# Reading a nanobody interface, mutation by mutation

The starting design is a 124-residue nanobody, modeled against dTDP-4-dehydrorhamnose 3,5-epimerase from Alphaproteobacteria.

Target: MEKPNSLNALPRLGMTIERRTIKGLWRLIPEPAGDERGFFVETFRQSLIASEMGRPYVFAQSNHSRSVARTLRGFRTEPWDKAIYVTRGTALVVVVDPRPDSPTYREHETFLIGDAPGDRHRIVVSRGLANAFYCLTDVDYVNDVSEEYRPTGRRGFHWSAPGLGIDWPDTTPILSDADANLPSFDVFVEDRR

Starting binder: QVQLVESGGGLVQAGDSLRLACAASGITRPIDDMGWFRQAPGKEREYIARIYMSSGSTYYADSVKGRYTISRDNAKNTAYLQMNSLKPEDTANYYCAASVYVNDEDNYGDVFYWGQGTQVTVSS

Numbering is sequential along each chain and follows no antibody scheme. All structures and binding effects here are computed, and none has been tested experimentally.

The binder sits on a basic patch of loops and strands. Its Asp32, Asp33 and Asp110 gather around target Lys23, while CDR2 lies against target Arg19, Arg20 and Thr21. Binder Phe112 and framework residues Phe37, Tyr47 and Trp114 meet the target loop around Pro103, and binder Tyr101 and Tyr108 reach target Arg55 and Arg127.

Each trial mutates the incumbent, the best design so far.

## Trial 1: Asp110→Tyr

In CDR3, Asp110 forms salt bridges with target Lys23 and Arg99. Does Asp110→Tyr help or harm predicted binding?

Result: It helps, and the variant becomes the incumbent. Tyr110 packs against target Lys23, Gly24 and Trp26 and hydrogen-bonds to target Arg55, a bond that binder Tyr101 loses. Binder Asp33 gains a salt bridge with Lys23. Broader packing probably outweighs the lost charge, especially as another acid takes up the lysine.

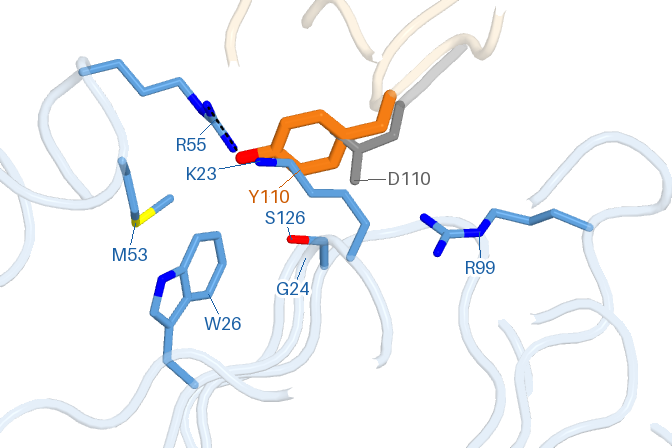
Asp110→Tyr near target Lys23, Trp26, Arg55 and Arg99, with the old side chain gray, the new one orange and target residues blue. Only one of the repeated predictions is pictured each time, with dashes for its possible hydrogen bonds; the text counts only contacts that most of the models share.

## Trial 2: Tyr52→Glu

Tyr52, in CDR2, rests against target Arg19. What consequence does Tyr52→Glu have for modeled binding?

Result: It becomes much weaker, and no reliable pose emerges. Although glutamate complements arginine's charge, it apparently cannot replace the flat ring as a packing surface.

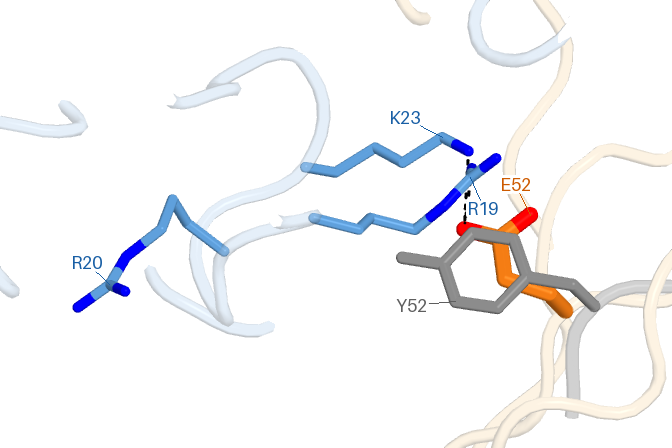
Tyr52→Glu with target Arg19, Arg20 and Lys23.

## Trial 3: Asp32→Thr

Asp32, in CDR1, makes a salt bridge with target Lys23. A colleague expects Asp32→Thr to bind more poorly than the incumbent. Do the predictions agree?

Result: Yes, by a wide margin, and the binder's placement becomes uncertain. Neutral threonine cannot form the ion pair, which likely helps anchor CDR1.

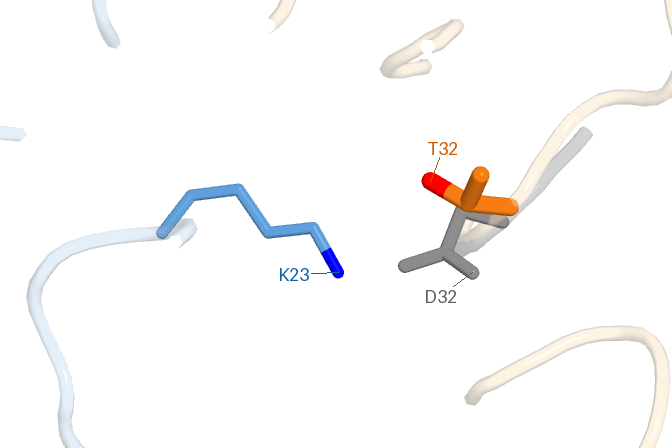
Asp32→Thr beside target Lys23.

## Trial 4: Asp33→Tyr and Tyr52→Gln

Asp33, in CDR1, pairs with target Lys23, and Tyr52 lies against target Arg19. True or false: Asp33→Tyr with Tyr52→Gln makes a weaker predicted binder.

Result: True, far weaker, with no dependable pose. A salt bridge and an aromatic contact are removed together, so either mutation could be responsible.

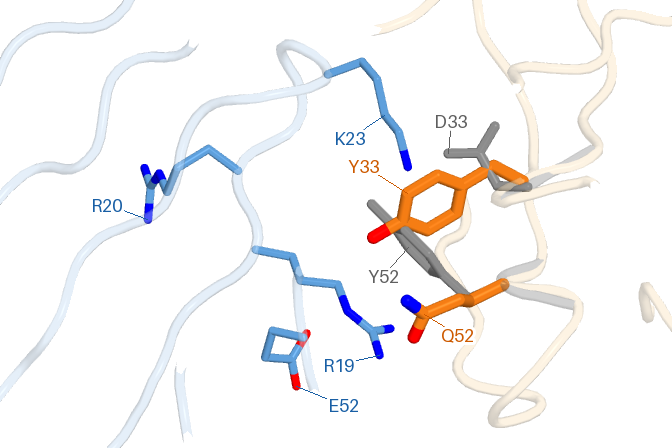
Asp33→Tyr and Tyr52→Gln laid onto the earlier pose, near target Arg19 and Lys23.

## Trial 5: Phe112→Asn

Phe112, in CDR3, touches target Lys23, Arg99, Asp101, Ser102 and Pro103. Does Phe112→Asn weaken modeled binding?

Result: Yes, severely, and the complex cannot be modeled with confidence. Small, polar asparagine presumably leaves unfilled the space where the ring joins the lysine to the proline loop.

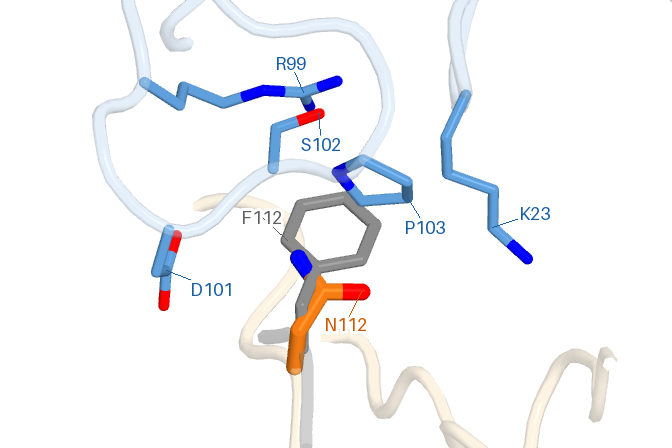
Phe112→Asn among target Lys23, Arg99 and Pro103.

## Trial 6: Arg50→Phe and Phe112→His

Arg50, in CDR2, hydrogen-bonds to the backbone of target Thr21, while Phe112 lies between target Lys23 and the Pro103 loop. Do Arg50→Phe and Phe112→His together help or harm predicted binding?

Result: They harm it greatly, leaving the pose unresolved. Phenylalanine cannot donate the hydrogen bond, and histidine is smaller and more polar than the ring it replaces. Their separate costs are unknown.

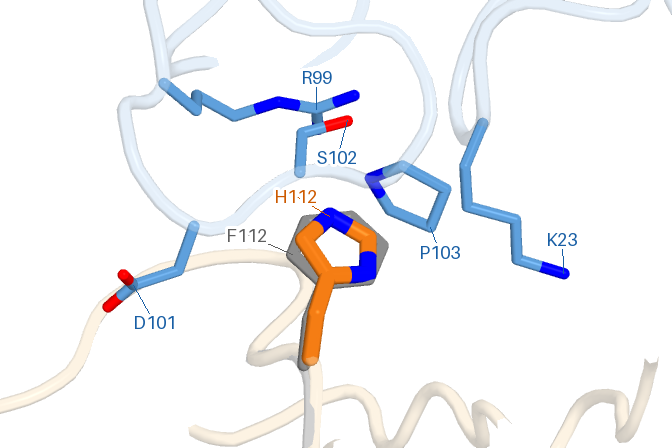
Phe112→His laid onto the earlier pose, near target Lys23, Arg99 and Pro103.

## Trial 7: Ser99→Arg

Ser99, in CDR3, sits against target Lys23. What does Ser99→Arg do to expected binding?

Result: It falls sharply, with no convincing placement. A long, positive side chain would plausibly crowd and repel the lysine.

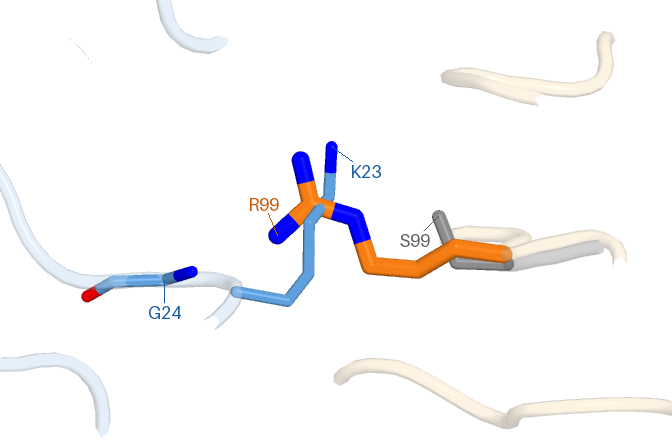
Ser99→Arg laid onto the earlier pose, beside target Lys23 and Gly24.

## Trial 8: Asn107→Glu

Asn107, in CDR3, has no lasting contact with the target. Is a colleague right to think that Asn107→Glu lowers predicted affinity?

Result: No, predicted binding is stronger, and this variant is the new incumbent. Glu107 makes no persistent contact either, so the contacts do not explain the gain. Longer-range attraction to the basic patch is one possibility.

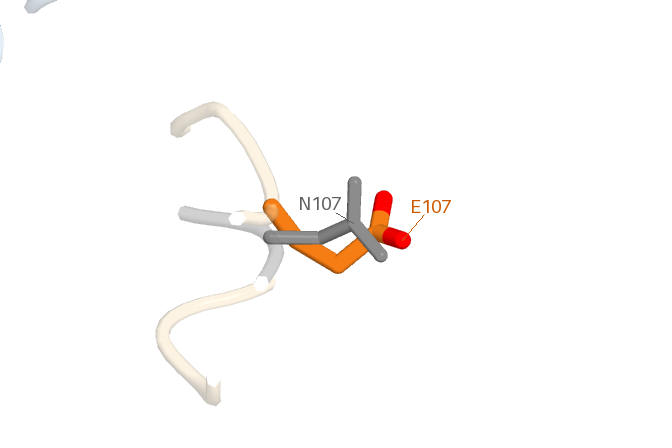
Asn107→Glu, with no target residue close enough to be drawn.

## Trial 9: Asn103→Asp

Asn103, in CDR3, hydrogen-bonds to target Arg127. True or false: Asn103→Asp weakens predicted binding.

Result: False; it barely shifts, and the incumbent stays. Asp103 holds no steady contact, and binder Tyr110 loses a contact it had with target Ser126. The hydrogen bond seems dispensable, and a nearby arginine does not guarantee a salt bridge.

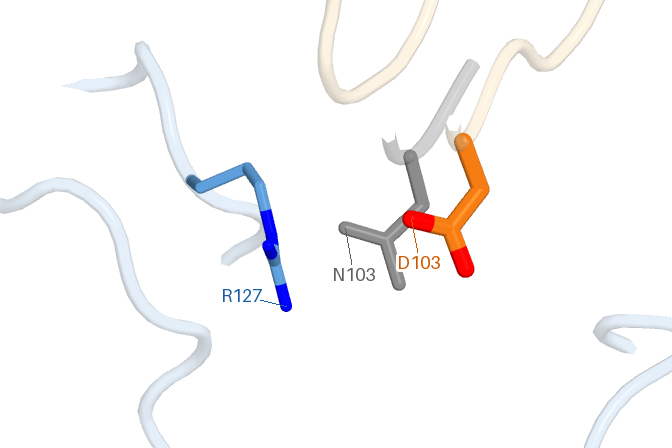
Asn103→Asp near target Arg127.

## Trial 10: Ser99→Asn

Ser99 still lies against target Lys23. Does Ser99→Asn weaken computed binding?

Result: No, it looks unaffected, so the mutation is not kept. Asn99 retains the lysine contact, while binder Tyr108 picks up target Glu78 and Gly128 without evident benefit. Unlike arginine, a compact, neutral side chain appears to fit here.

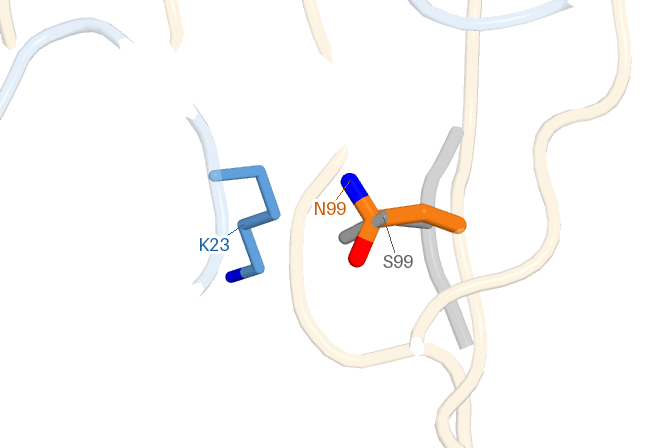
Ser99→Asn beside target Lys23.

## Trial 11: Asp33→Glu and Tyr52→His

Asp33 is paired with target Lys23, and Tyr52 packs against target Arg19. Do Asp33→Glu and Tyr52→His help or harm modeled binding?

Result: They harm it. Yet Glu33 keeps the salt bridge, and His52 keeps the packing and adds a hydrogen bond to Arg19. The contacts do not account for the decline; the longer acid or the smaller ring may fit less well.

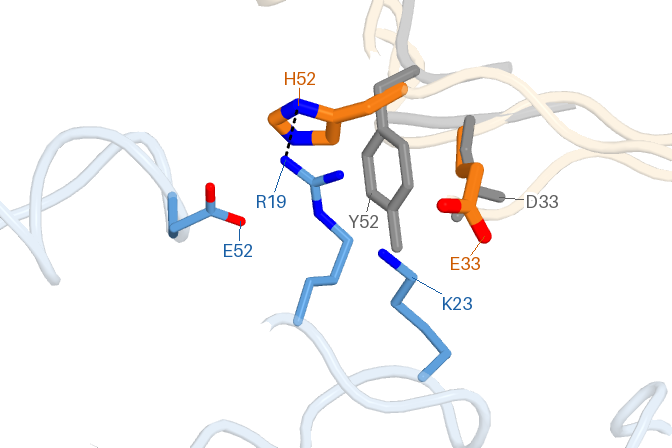
Tyr52→His and Asp33→Glu with target Arg19, Lys23 and Glu52.

## Trial 12: Tyr52→Asn and Tyr110→Val

Tyr52 covers target Arg19. Tyr110 touches target Lys23, Gly24, Trp26 and Ser126 and hydrogen-bonds to target Arg55. What follows for predicted binding from Tyr52→Asn with Tyr110→Val?

Result: It becomes far weaker, and no trustworthy pose is found. Both rings give way to short side chains, probably costing packing, though the blame cannot be divided.

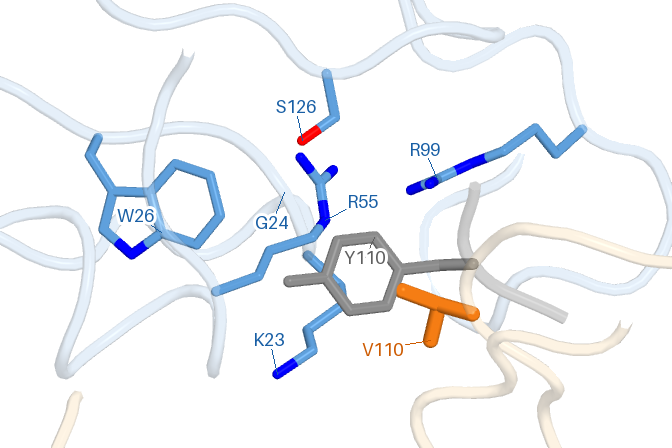
Tyr110→Val near target Lys23, Trp26 and Arg55.

## Trial 13: Tyr110→Thr

Tyr110 spans target Lys23, Gly24, Trp26 and Ser126, and its hydroxyl can reach target Arg55. A colleague suspects that Tyr110→Thr binds more poorly. Does the modeling agree?

Result: Yes, predicted binding drops steeply and the pose is in doubt. Threonine also has a hydroxyl, but likely lacks the reach and surface needed here.

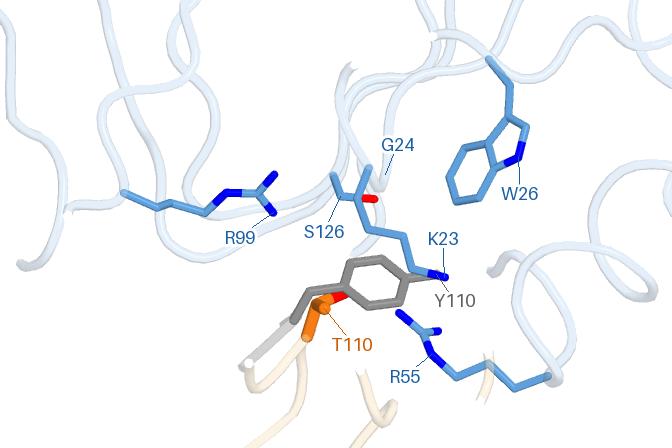
Tyr110→Thr near target Lys23, Trp26 and Arg55.

## Trial 14: Asp33→Asn

Asp33 packs against target Lys23 and forms a salt bridge with it. True or false: Asp33→Asn lowers expected affinity.

Result: True, and greatly, with no well-supported pose. Asparagine has nearly the shape of aspartate, which points to the negative charge as what matters.

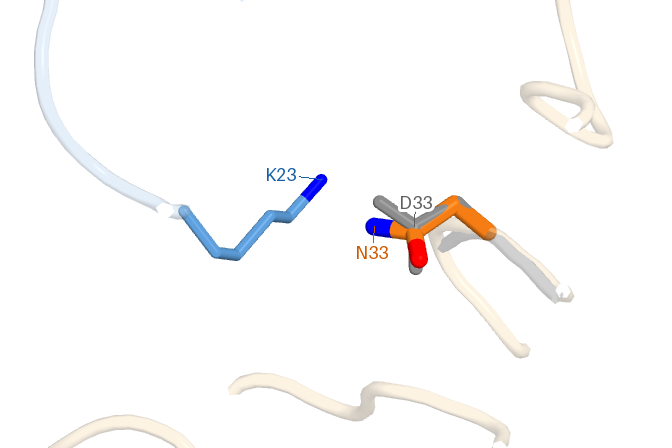
Asp33→Asn laid onto the earlier pose, beside target Lys23.

## Trial 15: Tyr110→Asp

Tyr110 contacts target Lys23, Gly24, Trp26, Arg55 and Ser126. Does Tyr110→Asp, restoring the starting residue while keeping Glu107, weaken predicted binding?

Result: Yes, by a large margin. The salt bridges to target Lys23 and Arg99 return, as does binder Ser99's hydrogen bond to Lys23. These apparently cannot make up for the ring's wider contacts, in line with trial 1.

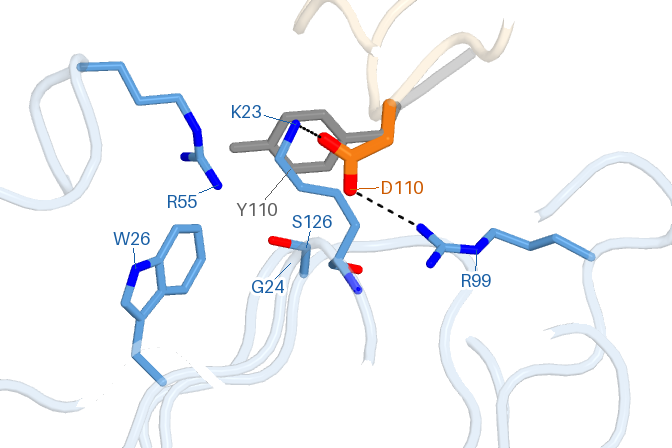
Tyr110→Asp among target Lys23, Trp26, Arg55 and Arg99.

## Trial 16: Tyr52→Asp

Tyr52 leans on target Arg19. Does Tyr52→Asp help or harm computed binding?

Result: It harms it, though less than glutamate does in trial 2. Asp52 packs against Arg19 and forms a salt bridge with it. Binder Arg50 gains contact with Arg19 and a hydrogen bond to the target Arg20 backbone, but binder Ser57 loses its hydrogen bond to Arg19. Tyrosine's broad face seems worth more here than an ion pair.

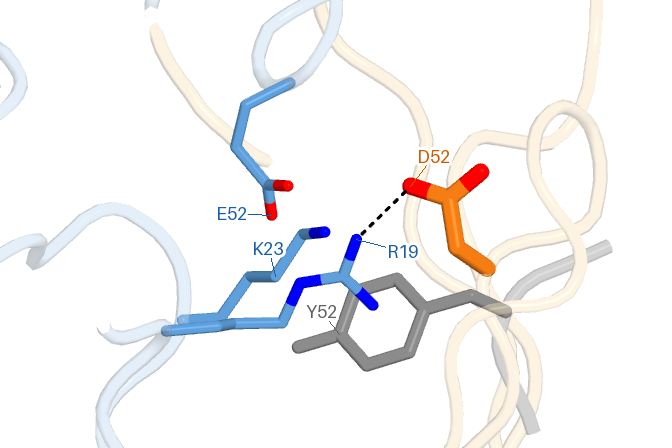
Tyr52→Asp with target Arg19, Lys23 and Glu52.

## Trial 17: Ser55→Asp and Asp104→Gly

Ser55, in CDR2, hydrogen-bonds to target Arg19, whereas Asp104, in CDR3, has no regular target contact. What consequence do Ser55→Asp and Asp104→Gly have for predicted binding?

Result: It becomes stronger, and both mutations enter the incumbent. Asp55 forms a salt bridge with Arg19, and Gly104 stays out of steady contact. Adding an ion pair while keeping Tyr52 is a plausible cause, but glycine could also ease the CDR3 conformation, and neither mutation is tested alone.

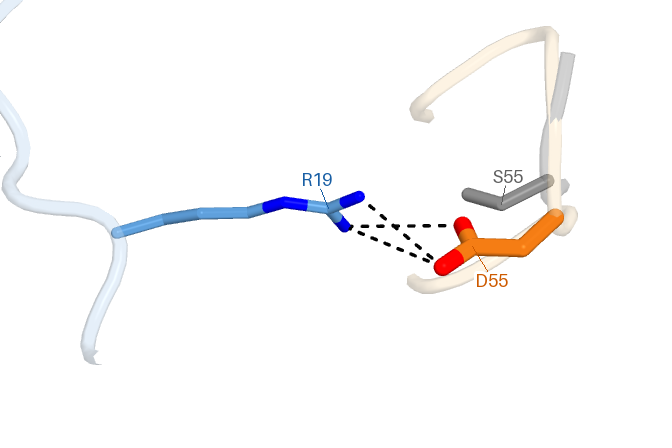
Ser55→Asp beside target Arg19.

## Trial 18: Asp32→Asn and Arg50→Trp

Asp32 pairs with target Lys23. Arg50 packs against target Thr21 and hydrogen-bonds to the backbone of Arg20 and Thr21. Is a colleague right to expect poorer binding from Asp32→Asn with Arg50→Trp?

Result: Yes, the prediction is much poorer, and the binder has no settled pose. Losing the charge, disrupting the backbone bonds or adding a bulky ring could each contribute.

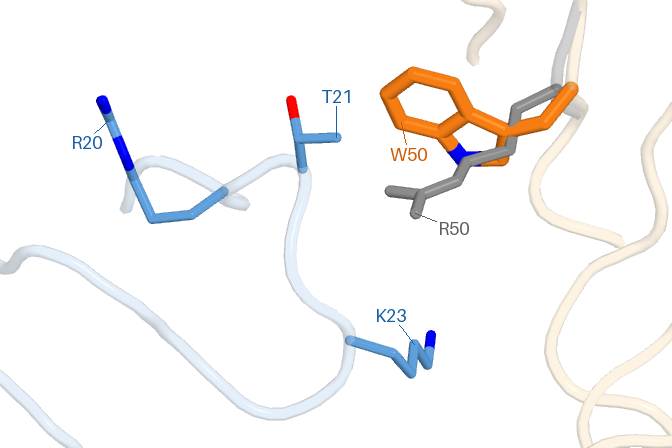
Arg50→Trp laid onto the earlier pose, near target Arg20, Thr21 and Lys23.

## The final design

The best design comes from trial 17 and carries Ser55→Asp, Asp104→Gly, Asn107→Glu and Asp110→Tyr. It is predicted to bind far better than the start, and its interface is modeled with confidence.

Final binder: QVQLVESGGGLVQAGDSLRLACAASGITRPIDDMGWFRQAPGKEREYIARIYMSDGSTYYADSVKGRYTISRDNAKNTAYLQMNSLKPEDTANYYCAASVYVNGEDEYGYVFYWGQGTQVTVSS

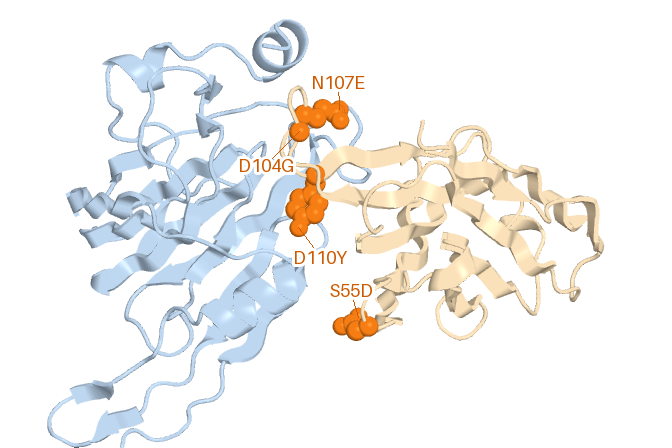
The whole final complex, with the target pale blue, the binder pale orange and side chains that differ from the start as orange spheres.

## What this target wants

The predictions favor acids and aromatic rings, each in particular places. Around target Lys23, they favor aspartate at binder positions 32 and 33 and a compact, neutral residue at 99. Tyr110 supplies packing toward target Trp26 and a hydrogen bond to target Arg55, while Phe112 supplies a nonpolar ring against the target's Pro103 loop, flanked by the untested framework residues Phe37 and Trp114.

At target Arg19, the favored arrangement is binder Tyr52 for packing, with Asp55 and Ser57 as polar partners. Binder Arg50 appears worth keeping for its bonds to the target backbone, though it is only ever replaced in double mutants. Glu107 is favored without a steady contact, and Asp55 and Gly104 are supported only as a pair.

The predictions argue against neutralizing the CDR1 aspartates, placing a bulky positive residue beside target Lys23, or shrinking the rings at binder positions 52, 110 and 112. Even on this basic surface, giving up a well-packed tyrosine for a salt bridge is predicted to weaken binding.